Mutating a minibinder against a DUF1840 protein

The target was a DUF1840 domain-containing protein from Inhella.

Target sequence: MLIAFRSKADADVLMLWGPAQEVLNALGRLPAPEGIFLPEHIGAALQALELALQQPPIEADAGTDSQDDDTLVTLRRRAWPVKSQLERALAMKVPVLWGPA

Starting minibinder: GEDEDDEEEEDVRLFIKILRKLLKKFKKALKKLESADDEDRERIIRDLESFGRQFERYKATMDEFPEEYDEELEEIIEDGEDILEAYDEIEARR

Predicted complex (target, then binder):
Amino acid sequence: MLIAFRSKADADVLMLWGPAQEVLNALGRLPAPEGIFLPEHIGAALQALELALQQPPIEADAGTDSQDDDTLVTLRRRAWPVKSQLERALAMKVPVLWGPA
Amino acid sequence: GEDEDDEEEEDVRLFIKILRKLLKKFKKALKKLESADDEDRERIIRDLESFGRQFERYKATMDEFPEEYDEELEEIIEDGEDILEAYDEIEARR
């Protein structure tokens, strides 16, 4: 299922449902196929995402878990367009909606 | 499962449709820029830059599809990059 993130603040972001679930989880949301970030909730969502992307490399202290590094790199790449859209939406005080494309 | 394969095919077909529609708008706006007077030019440039940002975002989305679609998706991406190069050339002549 193809998901679109839409806002008056920015261009659409298209994402497959699997990646979209990961990004939504990192934004502090239970992954539903559609929903809304109200402007007053965007700040908290961005903070949750930033924390998820800064997750300490506890497995990196073990020195061998490159899979966790690949997971964070992948999450950062997938999340970046939505993060950018949310930042613009926060500045403009408009929502971001997601749902089937 | 069979349902999984059908859903994947539907997703890639929808993505391709959206991407082709974007490129059609992009190419049309580029043609308008070539014949635009100074008054319309700034509006058309804002549209072209918006289409370019949207195109770059959609390139990231194509990496999420199975490799079996790479040939078709890469062909469309090459078309989009050709439009971007043509836009850059027009702007360089100003």

Every structure and every effect on binding described here was predicted by computation rather than measured.

The first candidate carried Arg57Phe, in the binder's second helix, and computed binding went down. The arginine had formed a salt bridge with target Asp10, hydrogen-bonded to the backbone of Ala11 and rested against Val13 and Pro81. The ring lay against target Met15, Arg78 and Pro81 instead, and the binder shifted. New contacts appeared, but binder Thr61 lost its hydrogen bond to the backbone of target Leu14, and binder Asp11 and Glu64 left target Leu16. The starting design remained the current lead.

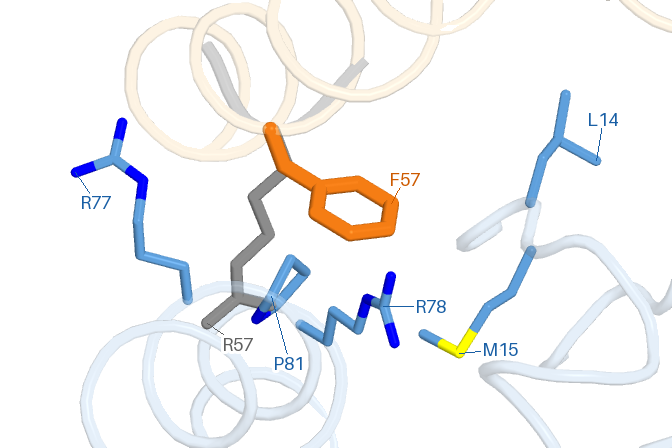
Arg57Phe near target Met15, Arg78 and Pro81, with the old binder laid onto the new pose, the old side chain gray, the new one orange and target residues blue. The close-ups each come from a single predicted structure, whose polar contacts are dashed; only those that persist from model to model count as bonds in the text.

Leu14Phe, in the first helix, was expected to give a weaker binder. The ring touched target Leu2 and Ala101 just as the leucine had, so the added bulk found no new partner. Binder Glu64 meanwhile traded its salt bridge with target Arg78 for a hydrogen bond to the Leu16 backbone.

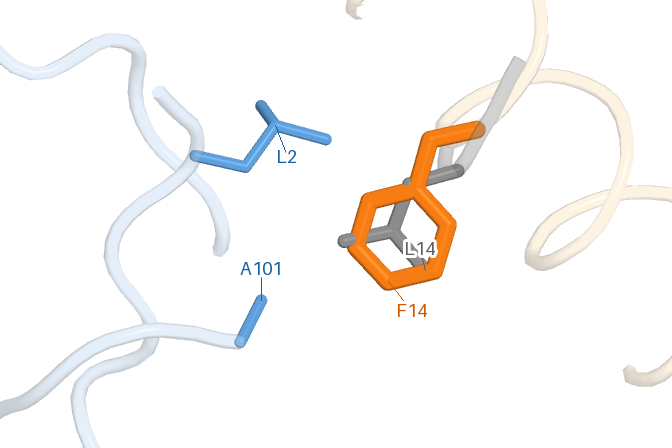
Leu14Phe beside target Leu2 and Ala101.

With Asp11Met/Leu14Tyr/Phe15Trp, computed binding went down sharply, and the complex could not be modelled reliably. Binder Asp11 had hydrogen-bonded to the backbone of target Met1, which a methionine side chain is poorly equipped to do, and Phe15 had leaned on target Leu14. Three enlarged side chains may have crowded this edge of the site.

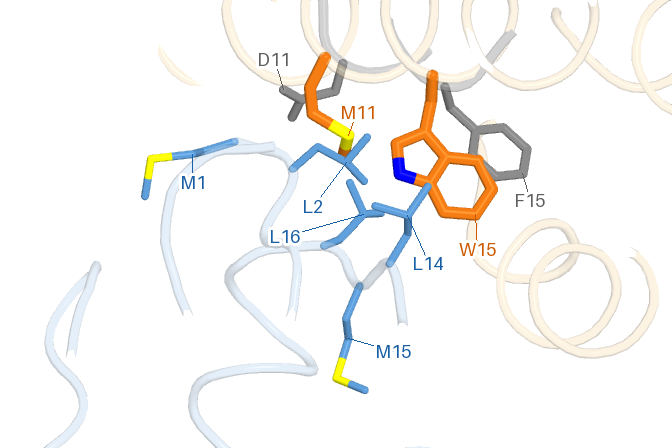
Asp11Met and Phe15Trp near target Met1, Leu2, Leu14 and Leu16, with the variant laid onto the earlier pose.

Thr61Ala/Glu64Asp/Phe65Gln, at the end of the second helix and in the following loop, was expected to be a much weaker binder, and its placement was uncertain. Alanine lacked the hydroxyl with which Thr61 could bond to target Leu14. Aspartate shortened a side chain that had reached target Leu16, Pro19 and Arg78, and glutamine replaced a ring that had covered Leu16. Any of these could have mattered.

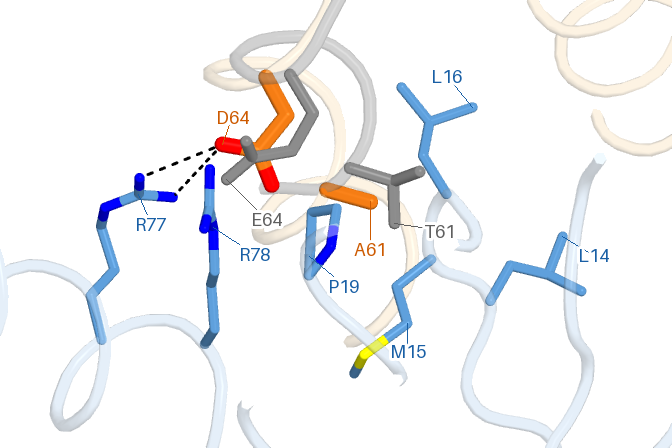
Thr61Ala and Glu64Asp near target Leu14, Leu16, Pro19 and Arg78.

For Asp11Ile/Ile18Asn/Thr61Tyr, computed binding went down steeply, leaving no trustworthy docking. Binder Ile18 and Thr61 had both packed against target Leu14, a greasy side chain probably ill served by a polar asparagine or crowded by a tyrosine. Isoleucine at 11 also removed the carboxylate next to target Met1.

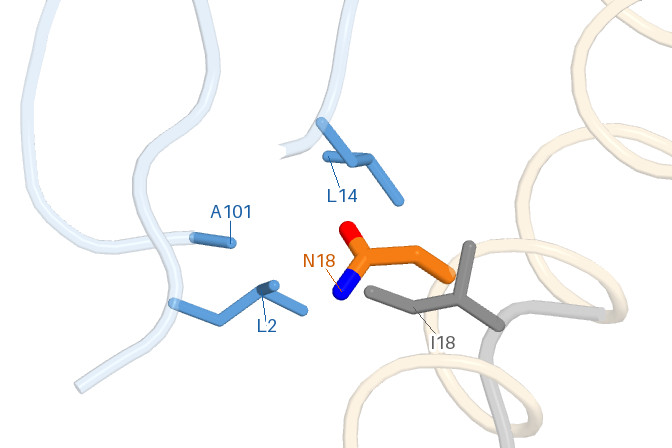
Ile18Asn near target Leu2, Leu14 and Ala101.

Glu7Leu, early in the first helix, was expected to be a far weaker binder, with no well-defined complex. The glutamate had hydrogen-bonded to the backbone of target Met1. Leucine has no polar side-chain atom, which suggested that the start of the target chain preferred a polar partner.

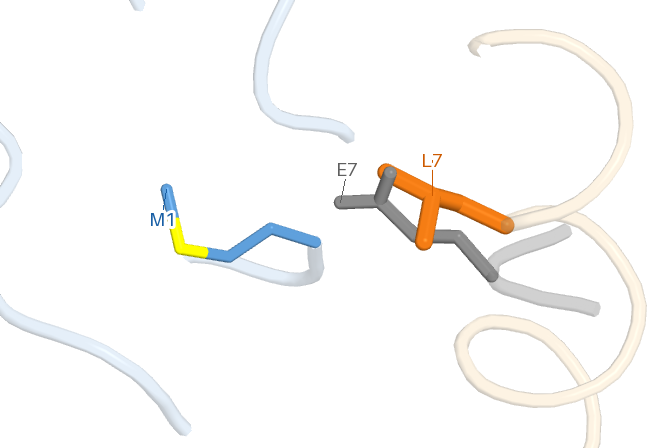
Glu7Leu beside target Met1.

Next came Phe51Tyr, in the second helix, and computed binding went up. Neither ring made lasting contact with the target, but binder Glu64 gained packing against target Met15 and a hydrogen bond to the Leu16 backbone. The effect was presumably indirect, and the contacts did not show how it arose. This candidate became the current lead.

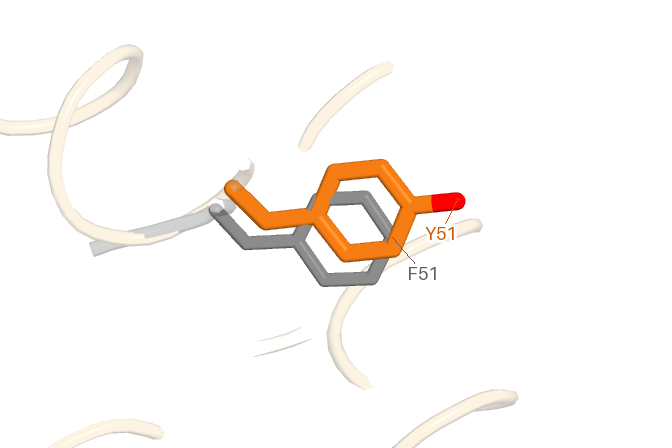
Phe51Tyr, with no target residue close enough to draw.

Arg57Thr/Glu64Tyr/Phe65Ser was expected to be a much weaker binder than the new lead. Threonine touched target Trp80 and Pro81 but gave up the arginine's bonds to Asp10 and Ala11. Tyrosine only lay against target Arg78, without the glutamate's salt bridge or its hold on Met15, Leu16 and Pro19, and serine let go of Leu16. The binder moved, and its Thr61 stopped packing against target Leu14.

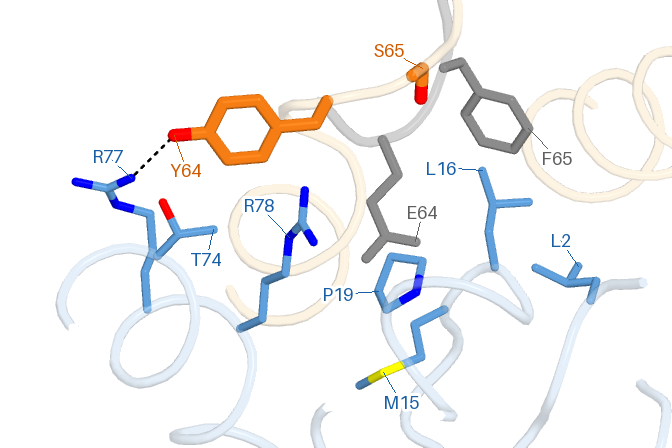
Glu64Tyr and Phe65Ser near target Met15, Leu16, Pro19 and Arg78.

After Gln54Asn, in the second helix, computed binding went down. Both amides touched target Ala11, so the contacts did not explain the loss, though the shorter side chain may have fitted less snugly.

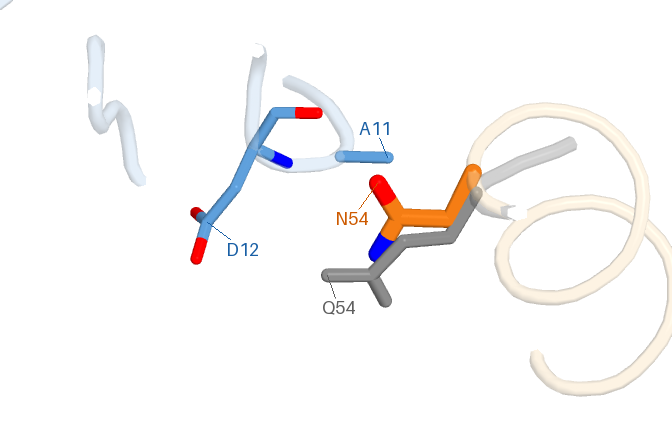
Gln54Asn beside target Ala11 and Asp12.

Phe15Ile was expected to make a far weaker binder, and no dependable arrangement of the two chains emerged. The phenylalanine had packed against target Leu14. Isoleucine is also hydrophobic, so size or shape seemed to matter here.

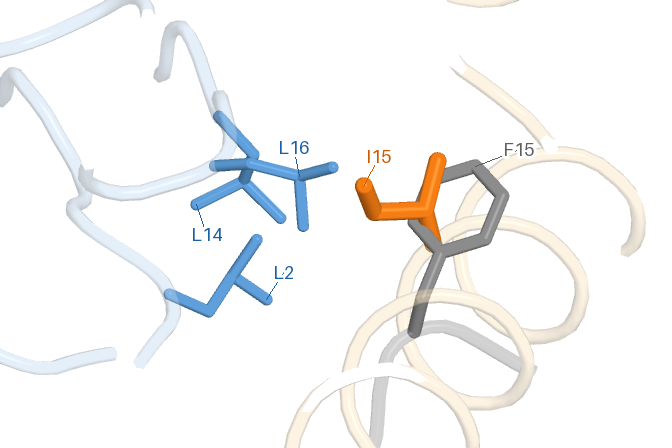
Phe15Ile near target Leu2, Leu14 and Leu16.

With Arg53Lys/Arg57Leu/Phe65Tyr, computed binding went down a long way and the binder's position became uncertain. Both arginines had formed salt bridges with target Asp10. Lysine kept the charge with fewer hydrogen-bonding options, leucine dropped it, and tyrosine added a hydroxyl to the ring facing target Leu16. Their separate effects could not be told apart.

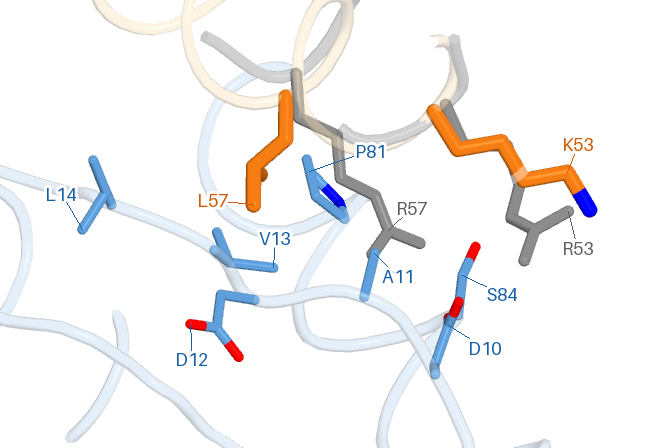
Arg53Lys and Arg57Leu near target Asp10, Ala11, Val13 and Pro81, with the variant laid onto the earlier pose.

Ala60Glu, in the second helix, left computed binding about the same. The alanine had no consistent partner, whereas the glutamate formed a salt bridge with target Arg77. Surface ion pairs often barely repay the cost of shedding water, which may have been the case here. The mutation was not kept.

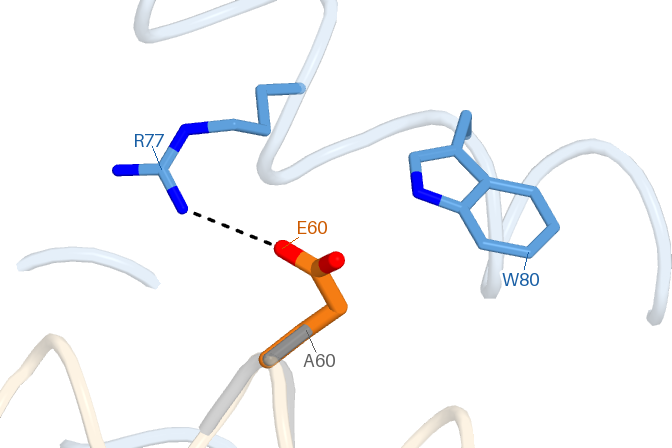
Ala60Glu beside target Arg77 and Trp80.

When Phe15Leu was tried, computed binding went down sharply, with no reliable model of the complex. Leucine lacks isoleucine's beta branch and suits helices well, so the two results together pointed to the missing phenyl ring against target Leu14.

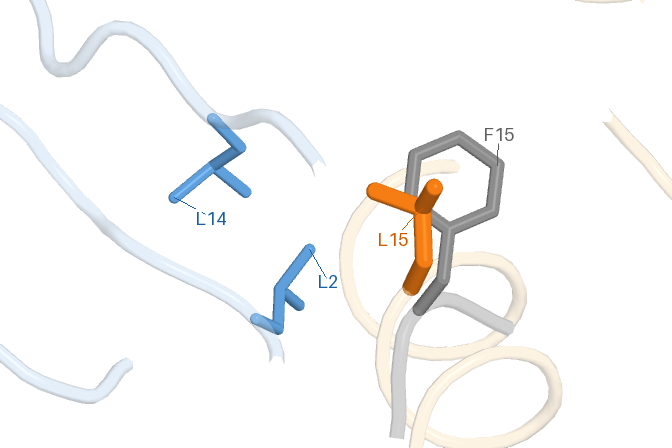
Phe15Leu near target Leu2 and Leu14.

Asp11Trp/Glu64Arg was expected to be a much weaker binder, and it could not be placed with confidence. Tryptophan put a bulky ring where the aspartate had bonded to target Met1. Arginine reversed the charge facing target Arg78, probably turning attraction into repulsion.

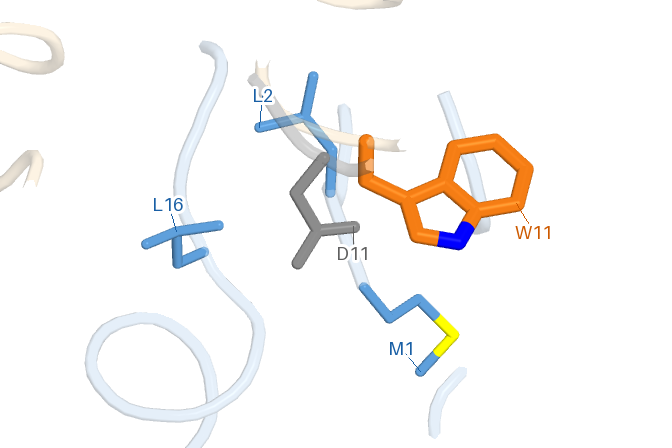
Asp11Trp near target Met1, Leu2 and Leu16, with the variant laid onto the earlier pose.

For Ser50Gly/Gly52Ala, both in the second helix, computed binding went up. Binder position 50 only grazed target Ala11 before and after, and position 52 stayed clear of the interface. Alanine favors a helix more than glycine does, but the pair also introduced a glycine, so the cause remained unclear. Both mutations joined Tyr51 in the current lead.

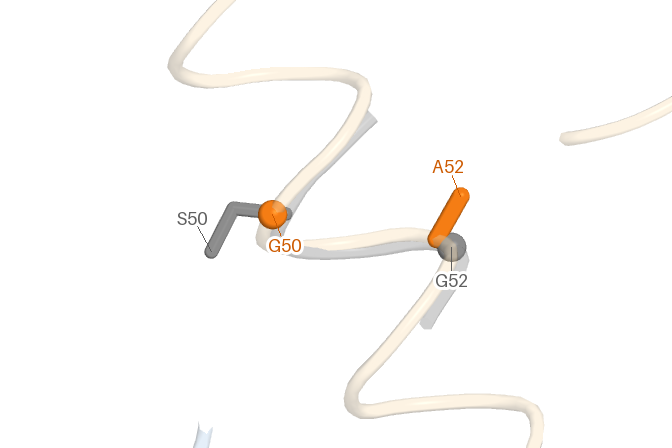
Ser50Gly and Gly52Ala, with no target residue close enough to draw.

Tyr58Phe/Glu64Met was expected to be a far weaker binder. Without its hydroxyl, the ring at 58 still met target Leu14. Methionine kept the packing on target Met15 and Leu16 but lost Pro19 and the hydrogen bond to the Leu16 backbone, and binder Thr61 no longer packed against target Leu14. A new hydrogen bond from binder Arg57 to target Ser84 apparently did not compensate.

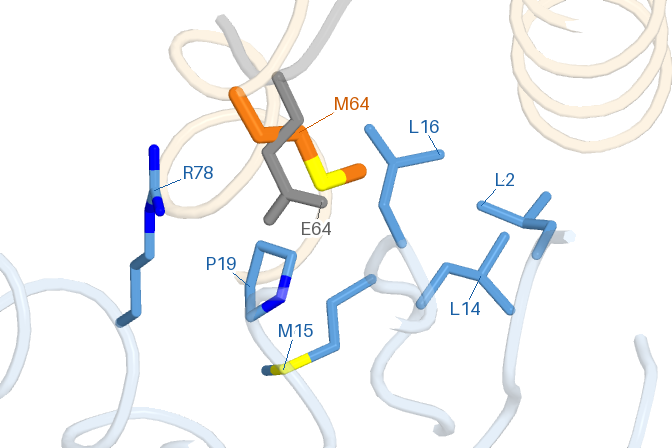
Glu64Met near target Met15, Leu16, Pro19 and Arg78.

Ile18Leu/Arg46Tyr/Arg57Phe was expected to be a stronger binder. Leu18 merely brushed target Leu14, where isoleucine had packed, and position 46 had no regular partner either way. Phe57 gave up the arginine's polar bonds but spread across target Asp10, Ala11, Val13, Trp80 and Pro81, a largely nonpolar patch suited to a ring. Binder Arg53 gained contact with target Arg88, Gln54 bonded to the Asp12 backbone and Ala60 met Trp80, while Glu64 lost Met15 and its bond to Leu16. In the first candidate the same ring had sat differently and lowered computed binding, so its value probably depended on context, and no single mutation could be credited. All three entered the current lead.

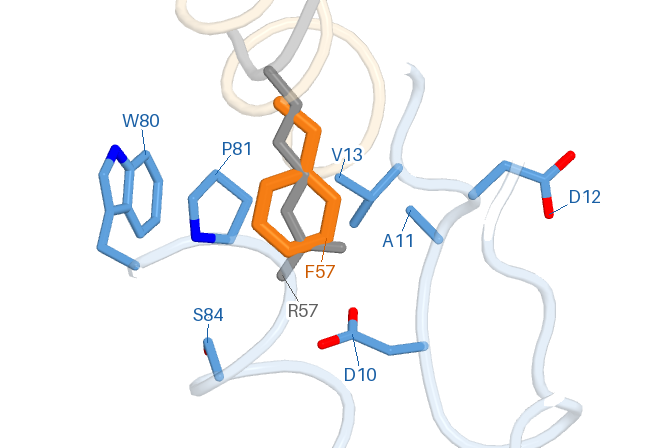
Arg57Phe among target Asp10, Ala11, Val13, Trp80 and Pro81.

With Phe15Ala/Leu18Val/Phe57Ala, computed binding went down steeply and no credible docking remained. All three side chains shrank, removing one ring from target Leu14 and another from the patch around Val13, Trp80 and Pro81. Given the earlier results at 15, that loss alone might have sufficed.

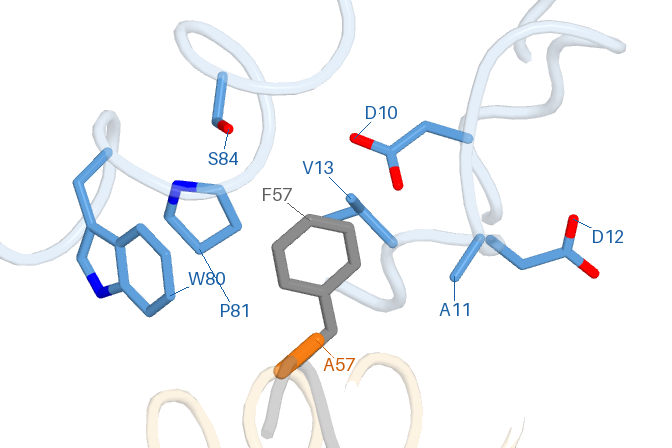
Phe57Ala near target Val13, Trp80 and Pro81, with the variant laid onto the earlier pose.

Leu22Gln, in the first helix, was expected to give a much weaker binder. The leucine had made no persistent target contact, while the glutamine hydrogen-bonded to the backbone of target Asp12. The binder shifted and picked up other contacts, but its Gln54 lost Asp12 and its Arg53 left target Arg88. The glutamine may have displaced Gln54 or loosened the binder's own hydrophobic packing.

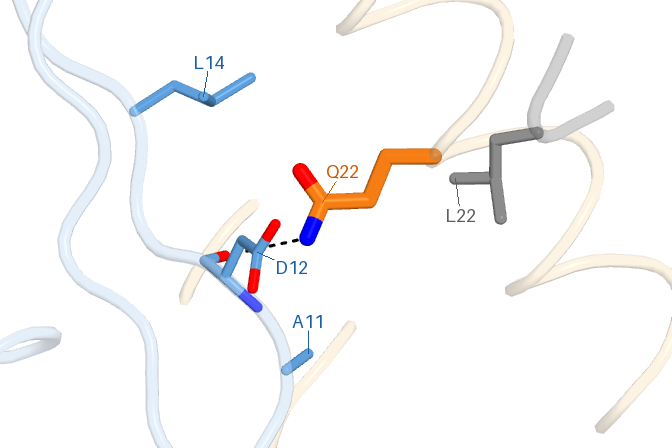
Leu22Gln near target Ala11, Asp12 and Leu14.

The best design overall therefore carried Ile18Leu/Arg46Tyr/Ser50Gly/Phe51Tyr/Gly52Ala/Arg57Phe. It was expected to be a far stronger binder than the start, and its interface was modelled with confidence.

Final sequence: GEDEDDEEEEDVRLFIKLLRKLLKKFKKALKKLESADDEDRERIIYDLEGYARQFEFYKATMDEFPEEYDEELEEIIEDGEDILEAYDEIEARR

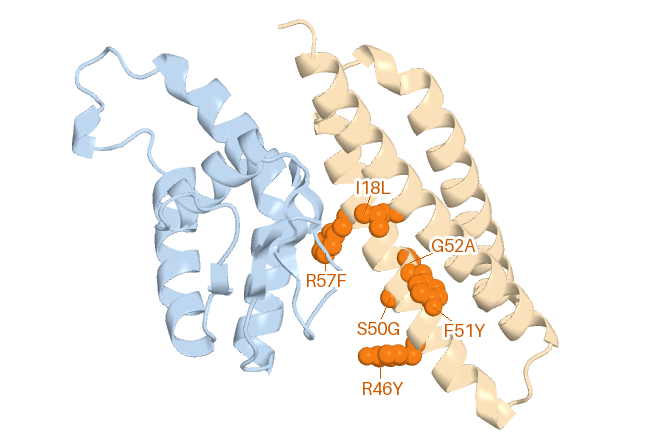
The whole final complex, with the target pale blue, the binder pale orange and side chains that differ from the start as orange spheres.

The predictions favored a binder that covered the target's hydrophobic strand residues and offered polar partners to the nearby backbone. Binder Phe15, Tyr58 and Thr61 gathered around target Leu14, with Thr61 also bonding to its backbone, while binder Leu14 met target Leu2 and Phe65 met target Leu16. Binder Asp11 and Gln54 bonded to the backbone at target Met1 and Asp12, and Arg53 paired with Asp10. Glu64 faced target Arg77 and Arg78, and every candidate replacing it lost computed binding, though always alongside other mutations. Phenylalanine at 57 suited the Val13, Trp80 and Pro81 patch in the final context, but not as a lone change to the start.

The predictions argued against a smaller aliphatic residue at binder position 15, a ring at 14, a shorter amide at 54 and glutamine at 22. Leucine at 7 was also disfavored, although Glu7 was not among the final contacts. An extra salt bridge or hydrogen bond did not guarantee a predicted gain, and two of the three gains came from positions that hardly touched the target.